Interviewer: What kind of surface does the binder cover on this target, an EAL domain-containing protein from Enterobacteriaceae?

Designer: A patch of helices, strands and loops, mixing charged, polar and nonpolar side chains. Every structure and binding effect we discuss is computed, not measured.

Interviewer: The target's sequence is: MHSEKFLSESQTLQAVEPLVVQAFGRELHLTPVFAPIWDMDGRLIALEMLSRVQDRDTGALCSPEMFFSKSPQSEQFRIFCWQLDILSQLVKWSRIRDIPFSLNINRGQALSLLGDPYISGRVQTLAPLLRLEISERFINKDTVPDNDPILQGLRGLTTLWLDDFGAGATALSWLMTGFFEVVKIDRQLFRDLVLLQEGVSFFNSFSSLARALNARIVAEGIENTSLMHKALSAGMDYCQGFMWPEVSLDELSTTPIFLPQKEGE

The starting binder, a nanobody numbered sequentially along its chain, is: QVQLQESGGGLVQPGGSLRLSCAASGTSNIRYGGGWYRQAPGKERELVASIYFDGDIDYAESVEGRFTISRDNVKNTLYLQMNSLKPEDTAMYYCRDLLRRSWGQGTQVTVSS

The predicted pose of the binder on its target:
């Protein structure tokens, strides 16, 4: 029996129920949002899954970073599993468009994941559409990725991205291992260096090295056309930032895979 | 360095058959997902068939019933059996490691009388 899964029109995605979390004496509702990542030709190359955190009673938005840093480890892992549930709805969407999703993971979540064969199996099944982003806080500066058993375990499940390169303890030697498919440049480092010709030259050399290792570089924090042009001249492969708004899950069915040309931008 | 090598392309008459093979080596591994794509001159590359970690298979509507994707995880090799070939199947066929999103060099398939 041949599959009825034809590569034709995309299917309509459904809104999901918020994840309910109790924190800070309040009921908080988490919903998924997606931040697009574009190449320099305006093609959509990936979407970063993020969480919008709202107070149920006031509707006020809460800082996701502050919320995560204060949550118990069991709650953080429950959120990760909920994010995998969302991605499971996106398998057909991703396969039709050939566009993966990235998902942030911290070291505690990674330990729980690697200790759970059922959830690890789910990650392996999602691996063609799933990228796991790690930040410098994940990294032990006294080791290289090959000697970190948690990073080795994650690499055995799916492809890894490095976030916030240059924000702290990340050594250039981590790039040189070829461990990461994508490296996202810290937005403050990018903005500071790209104002200098020497910084532009550095990024061009850095990008050439990354490409030789089959890695690609994302310039973060692109808020306007001027910064986008600087990212292009600096040899960045991809860009992300407030210039391109986050989209909700149900909006993905109408999200274009090429940026339209826009007058006056 | 080539990590995906296609073979088995060639010239064939309409109604004929070909079997494409893709040997994966190095860091490439089709166990997590492998796909066959094709590109005719002046057209965009399109998916023909894919097989995933759990054994789920997708086919393009234009080839369903005529093409069969398979893999040998021990040999790390992806296959495409193409039957009842038509002139519109003429294209360069590419193997893809869906986990690494990496491409082979391609093998030409030409269907003409």
């Amino acid at each position: 029996m041949h599959s009825e899964k034809f590569l034709s029109e995309s299917q309509t995605l459904q809104a999901v129920e918020p994840l309910v979390v109790q924190a800070f004496g309040r009921e908080l509702h988490l919903t998924p949002v997606f931040a697009p990542i574009w190449d320099m030709d305006g093609r959509l190359i990936a979407l970063e899954m993020l969480s919008r955190v709202q107070d149920r009673d006031t509707g006020a938005l809460c800082s996701p970073e502050m919320f995560f840093s204060k949550s118990p480890q069991s709650e953080q892992f429950r959120i990760f599993c909920w994010q995998l549930d969302i991605l499971s709805q996106l398998v057909k969407w991703s396969r039709i468009r050939d566009i993966p999703f990235s998902l942030n993971i911290n070291r505690g979540q990674a330990l729980s994941l690697l200790g759970d064969p059922y959830i690890s199996g789910r990650v392996q099944t999602l691996a063609p559409l799933l990228r796991l982003e790690i930040s410098e806080r994940f990294i032990n500066k006294d080791t290289v990725p090959d000697n970190d058993p948690i990073l080795q375990g994650l690499r055995g499940l799916t492809t890894l991205w490095l976030d916030d390169f240059g924000a702290g303890a990340t050594a250039l030697s981590w790039l040189m291992t070829g461990f990461f498919e994508v490296v996202k440049i810290d937005r403050q480092l990018f903005r500071d260096l790209v104002l200098l010709q020497e910084g532009v030259s550095f990024f061009n050399s850095f990008s050439s090295l990354a490409r030789a290792l089959n890695a690609r570089i994302v310039a973060e924090g692109i808020e306007n056309t001027s910064l986008m042009h600087k990212a292009l001249s600096a040899g960045m492969d991809y860009c992300q930032g407030f210039m391109w708004p986050e989209v909700s899950l149900d909006e993905l069915s109408t999200t274009p895979i090429f940026l339209p040309q826009k007058e006056g931008e | 360095q080539v990590q995906l090598q296609e073979s088995g392309g060639g010239l064939v008459q309409p109604g004929g058959s070909l079997r494409l093979s893709c040997a994966a080596s190095g860091t490439s591994n089709i166990r997590y997902g492998g796909g066959w794509y094709r590109q005719a001159p002046g057209k965009e590359r399109e998916l023909v068939a894919s097989i995933y970690f759990d054994g789920d298979i997708d086919y393009a509507e234009s080839v369903e019933g005529r093409f069969t994707i398979s893999r040998d995880n021990v040999k790390n090799t992806l296959y495409l059996q193409m039957n009842s070939l038509k002139p519109e199947d003429t294209a360069m066929y590419y193997c893809r490691d869906l986990l690494r999103r990496s491409w082979g060099q391609g093998t030409q398939v030409t269907v003409s009388s």

The first trial changes the binder's D to N at position 54, in CDR2, and L to F at position 98, in CDR3. These would impair recognition of the target. True?

Designer: True, as predicted. The changes remove a charge and add an aromatic ring, but neither design has a reliable pose, so contacts can't explain the loss. The starting design remains the parent, our best so far.

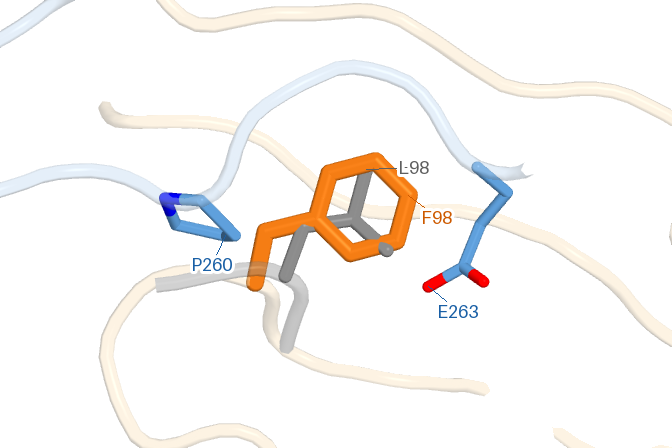
L to F at position 98 near target P260 and E263, with the old binder laid onto the new pose, the old side chain gray, the new orange and target residues blue. Throughout, dashed lines are the polar contacts of just the one model drawn; the discussion ignores those that don't recur across predictions.

Interviewer: With D to L at position 56 and Y to H at position 59, both in CDR2, is the variant going to bind worse?

Designer: Yes, it is predicted to. An acid becomes hydrophobic and a ring shrinks, but the binder's placement is still too uncertain to say why that hurts. The parent stays.

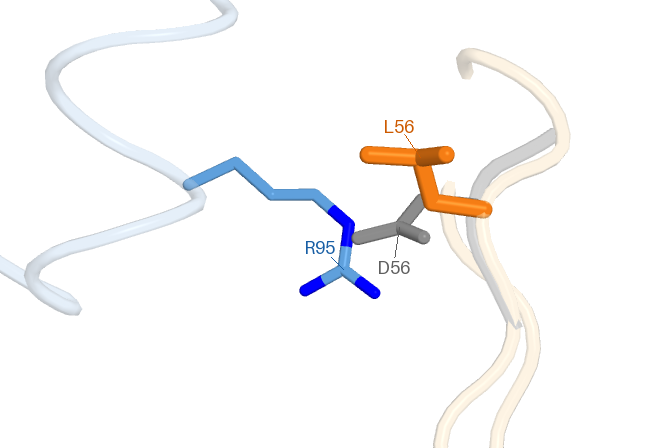
D to L at position 56 near target R95, with the old binder laid onto the new pose.

Interviewer: Are L to G at position 98 and R to K at position 101, both in CDR3, expected to enhance or reduce affinity?

Designer: They are expected to reduce it. Glycine removes a side chain and lysine keeps the positive charge, but again there is no dependable pose to interpret. Neither is kept.

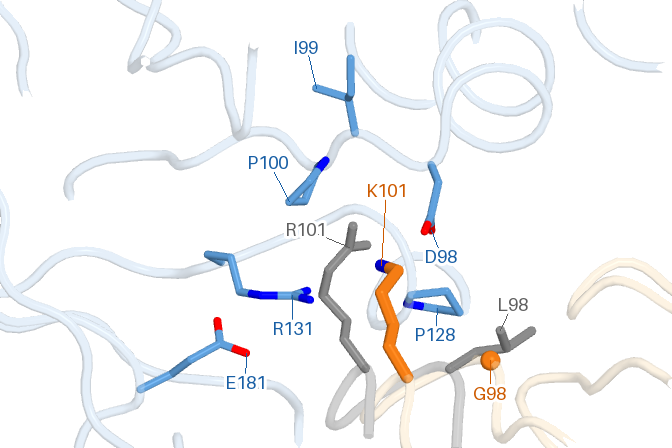
L to G at position 98 and R to K at position 101, with target D98, P100, P128 and R131.

Interviewer: Say we put in Y to A at position 32, in CDR1, and Y to W at position 59. Gain, loss or no real change?

Designer: A predicted gain, and a credible pose appears. Binder A32 only grazes target P128, while binder W59 rests against target E4 and forms a backbone-to-backbone hydrogen bond with target K5. Less bulk at one site or a broader ring at the other may help the binder settle. Both enter the parent.

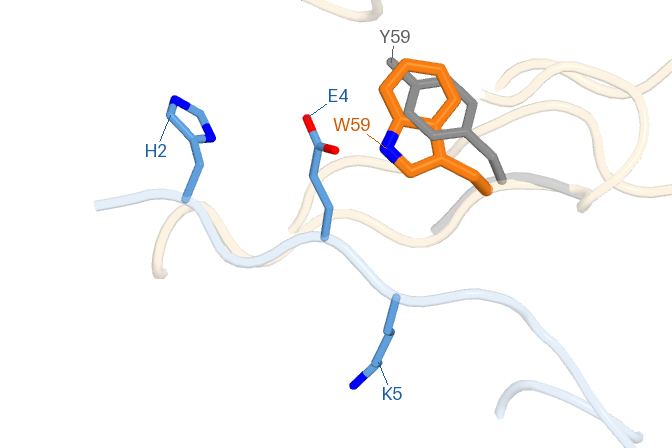
Y to W at position 59, with target H2, E4 and K5.

Interviewer: G to S at position 55 and D to Q at position 56 would impair recognition. True?

Designer: True, and the predicted loss is large. In the parent, the backbone of binder G55 hydrogen-bonds to target H2, while binder D56 hydrogen-bonds to target S3 and forms a salt bridge with target R95. The variant has no convincing pose. Losing the charge is a plausible cause, though the changes aren't separated. We keep the parent.

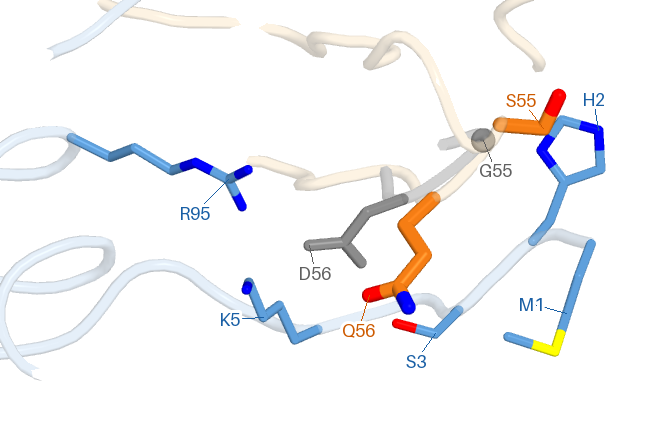
G to S at position 55 and D to Q at position 56, laid onto the earlier pose, with target H2, S3 and R95.

Interviewer: Does F to L at position 53, in CDR2, with G to D at position 55 bind worse?

Designer: No, far better in the prediction. Binder F53 lies against target Q124 and T125, whereas leucine meets only Q124. Binder position 55 loses its bond to target H2, and the aspartate makes no consistent contact. The contacts don't explain this gain, and neither change can claim it alone. Both are carried forward.

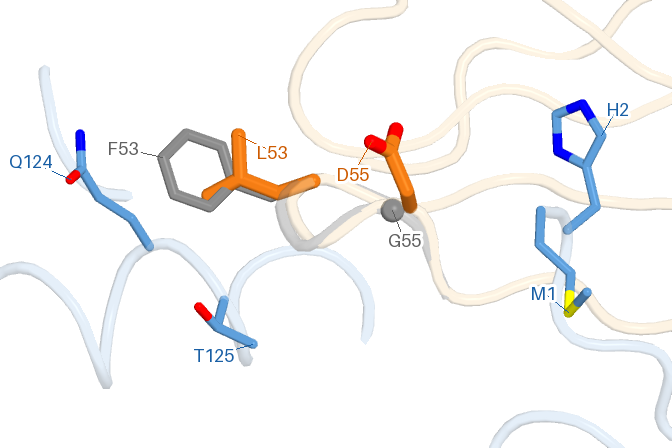
F to L at position 53 and G to D at position 55, with target H2, Q124 and T125.

Interviewer: Should D to Q at position 56 with I to L at position 57 enhance or reduce affinity?

Designer: A sharp reduction is expected. Binder D56 now has salt bridges to target K5 and R95, but neutral glutamine just brushes R95. Binder position 57 trades a glancing contact with target K5 for packing on target M1. Binder L47 reaches target L7, and binder Y52 hydrogen-bonds to target R95, yet these apparently can't replace the charge pairs. The parent stands.

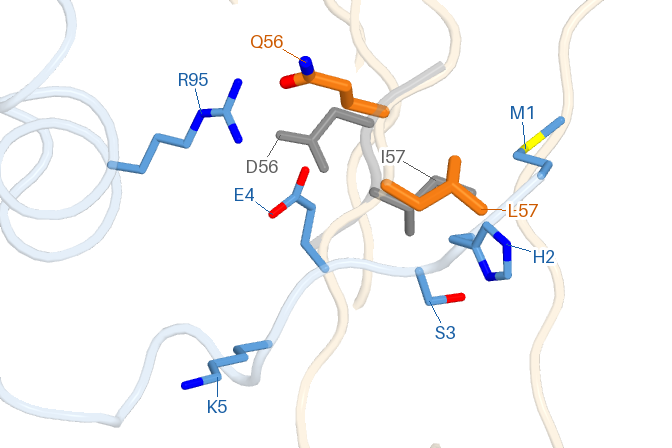
D to Q at position 56 and I to L at position 57, with target M1, K5 and R95.

Interviewer: Suppose we make only D to Q at position 58, also in CDR2. Gain, loss or neither?

Designer: A predicted loss. Binder D58 sits against target L7 and forms a salt bridge with target R95. Glutamine touches both, and binder L47 adds packing on that leucine, but the salt bridge is gone. As a lone change, this suggests that the negative charge itself matters. The aspartate stays.

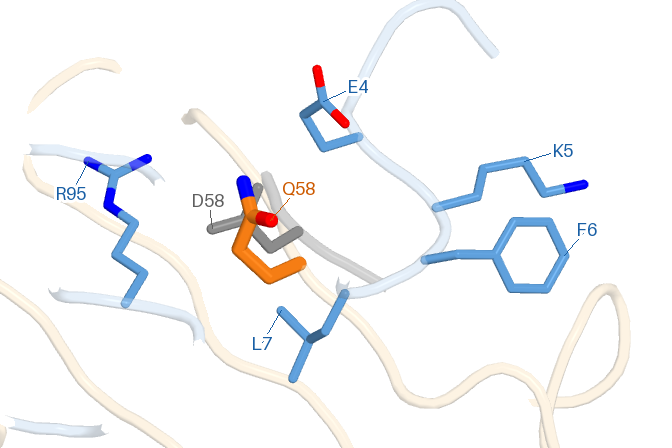
D to Q at position 58, with target L7 and R95.

Interviewer: Y to W at position 52, in CDR2, and L to N at position 53 would impair recognition. True?

Designer: True, severely, according to the prediction. Like the tyrosine, binder W52 lies against target R95 and P128. Binder N53 swaps packing on target Q124 for a hydrogen bond to the backbone of target T125. Target R95 also switches its salt bridge from binder D58 to D54, and binder R100 leaves the like charge of target R155. The larger ring or the polar replacement may disturb the fit. Neither is kept.

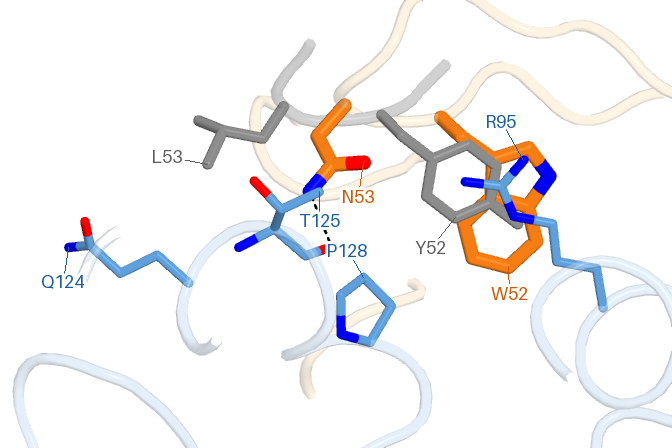
Y to W at position 52 and L to N at position 53, with target R95, Q124, T125 and P128.

Interviewer: With Y to L at position 52 and L to R at position 53, will binding be worse?

Designer: Yes, much worse as modelled. Binder L52 still meets target R95 and P128, but binder R53 hardly reaches target Q124. The pose moves, bringing binder Y37 to the backbone of target R95 and binder L47 against target R95 and I96. Perhaps this patch suits the tyrosine and leucine together, so the parent stays.

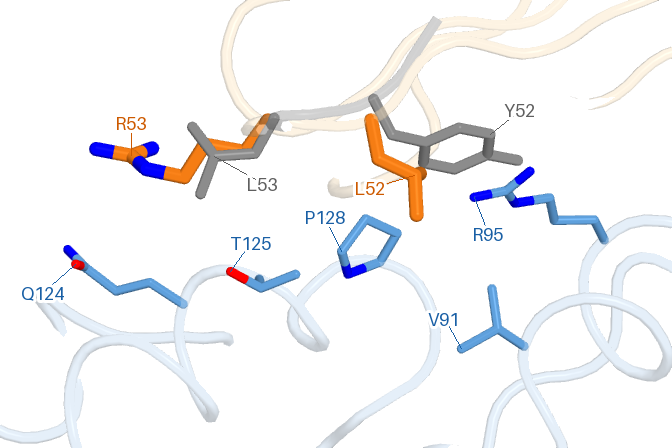
Y to L at position 52 and L to R at position 53, with target R95, Q124 and P128.

Interviewer: Is L to T at position 99, in CDR3, expected to enhance or reduce affinity?

Designer: Expected to enhance it. Threonine keeps leucine's packing on target A127 and its backbone hydrogen bond to target R131, adding another to target T159. Binder R100 gains hydrogen bonds to target T159 and the backbones of target R155 and T158, and no longer sits near R155's positive charge. The smaller, polar side chain probably lets the loop seat better. This becomes the parent.

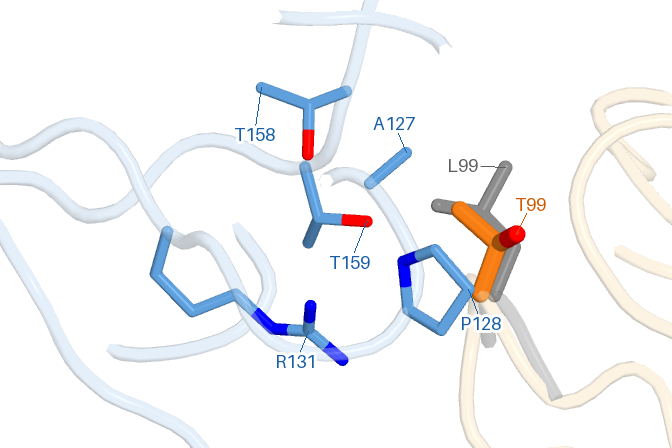
L to T at position 99, with target A127, R131, T158 and T159.

Interviewer: Say we introduce G to Q at position 33, in CDR1, and Y to R at position 52. Gain, loss or neither?

Designer: A large predicted loss. Binder G33 only skims target P128. Glutamine packs there, as does binder L98, and it also hydrogen-bonds to the backbone of target Q124. But binder R52 loses the tyrosine's contact with P128 and puts a positive charge beside target R95. Repulsion may outweigh the additions. Both changes are dropped.

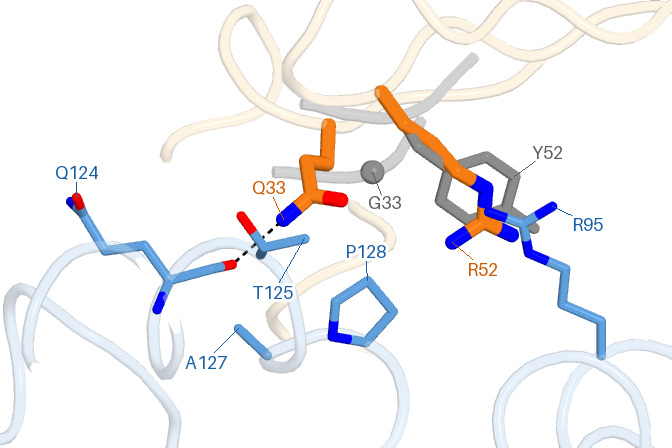
G to Q at position 33 and Y to R at position 52, with target R95, Q124 and P128.

Interviewer: N to L at position 29, in CDR1, would impair recognition. True?

Designer: True, in the prediction. Binder N29 lightly touches target A127, G156 and L157, while leucine finds no stable contact. Binder W59 and E64 gain contacts with target K5 and F6, respectively. However, binder R100 loses its bond to the backbone of target T158 and nears the charge of target R155 again, so the harm may be indirect. The asparagine stays.

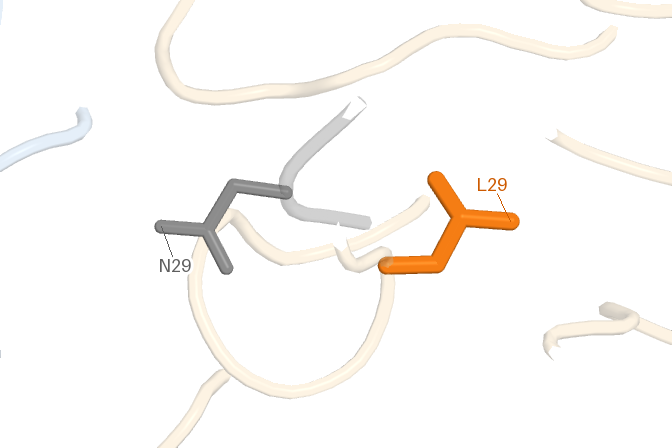
N to L at position 29, with the old binder laid onto the new pose and no target residue close enough to draw.

Interviewer: Does R to Y at position 100 with R to G at position 101 bind worse?

Designer: Yes, far worse by prediction. In the parent, binder R100 hydrogen-bonds to target R155, T158 and T159. Binder R101 forms a salt bridge and a hydrogen bond with target D98 and packs against it and P100, despite the like charge of target R131 nearby. Without both arginines no reliable pose remains, suggesting that at least one anchors the loop. Both stay.

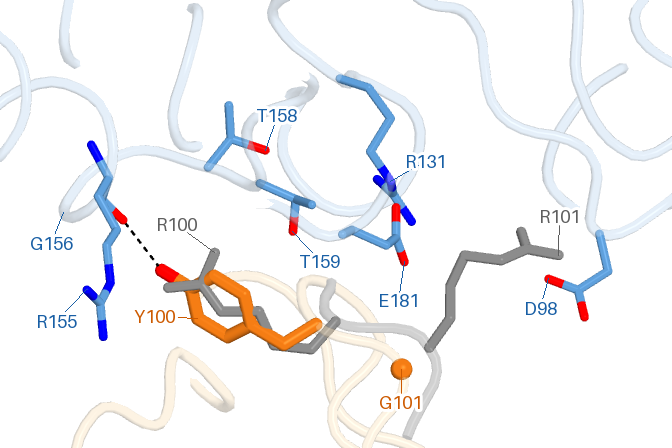
R to Y at position 100 and R to G at position 101, with target D98, R155, T158 and T159.

Interviewer: Would D to S at position 58 with R to E at position 101 enhance or reduce affinity?

Designer: A large reduction is expected. Binder S58 loses the salt bridge to target R95, and binder E101 faces target D98 with a like charge, probably turning attraction into repulsion. Binder R100 also loses its bonds to the target backbone. New contacts from binder N29 to target L157 and binder T99 to target P128 evidently don't compensate. The parent stays.

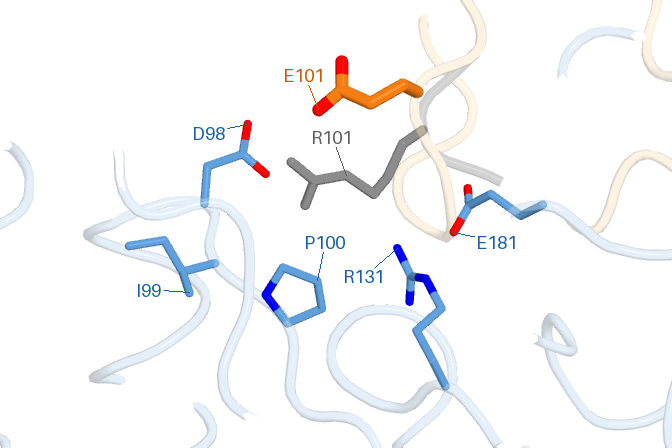
R to E at position 101, with target D98, P100 and R131.

Interviewer: Which design comes out best overall?

Designer: The one carrying Y to A at position 32, F to L at 53, G to D at 55, Y to W at 59 and L to T at 99. It is predicted to bind far better than the start, with a confidently modelled interface.

Its sequence is: QVQLQESGGGLVQPGGSLRLSCAASGTSNIRAGGGWYRQAPGKERELVASIYLDDDIDWAESVEGRFTISRDNVKNTLYLQMNSLKPEDTAMYYCRDLTRRSWGQGTQVTVSS

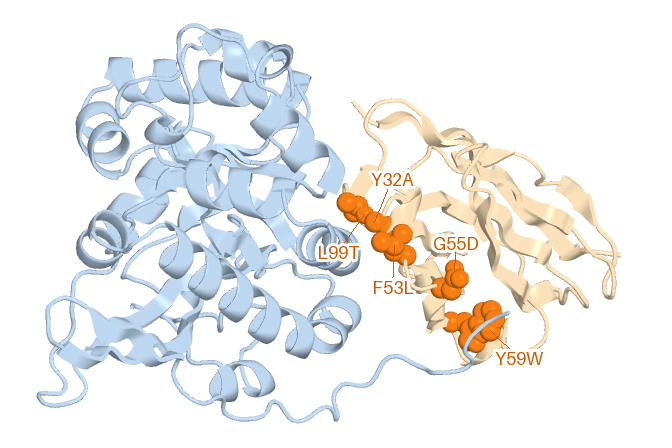
The whole final complex, with the target pale blue, the binder pale orange and side chains that differ from the start as orange spheres.

Interviewer: So what does this target want from a binder?

Designer: The predictions favor an acidic CDR2 and a basic CDR3. In CDR2, D56 and D58 pair with target R95. Beside them, tyrosine at 52 covers target R95 and P128, leucine at 53 meets target Q124, and tryptophan at 59 ends up against target H2.

In CDR3, they favor a small polar threonine at 99 by target A127, and arginine at 100 to hydrogen-bond with target R155, T158 and T159. Binder R96 and R101 both pair with target D98.

They disfavor neutralizing the acids at 56 and 58, removing both arginines at 100 and 101, and putting leucine at 29. Like charges facing target R95 or D98 also look unfavorable. Much of this rests on paired changes, so individual roles remain inferences, and extra contacts alone are no guarantee of better predicted binding.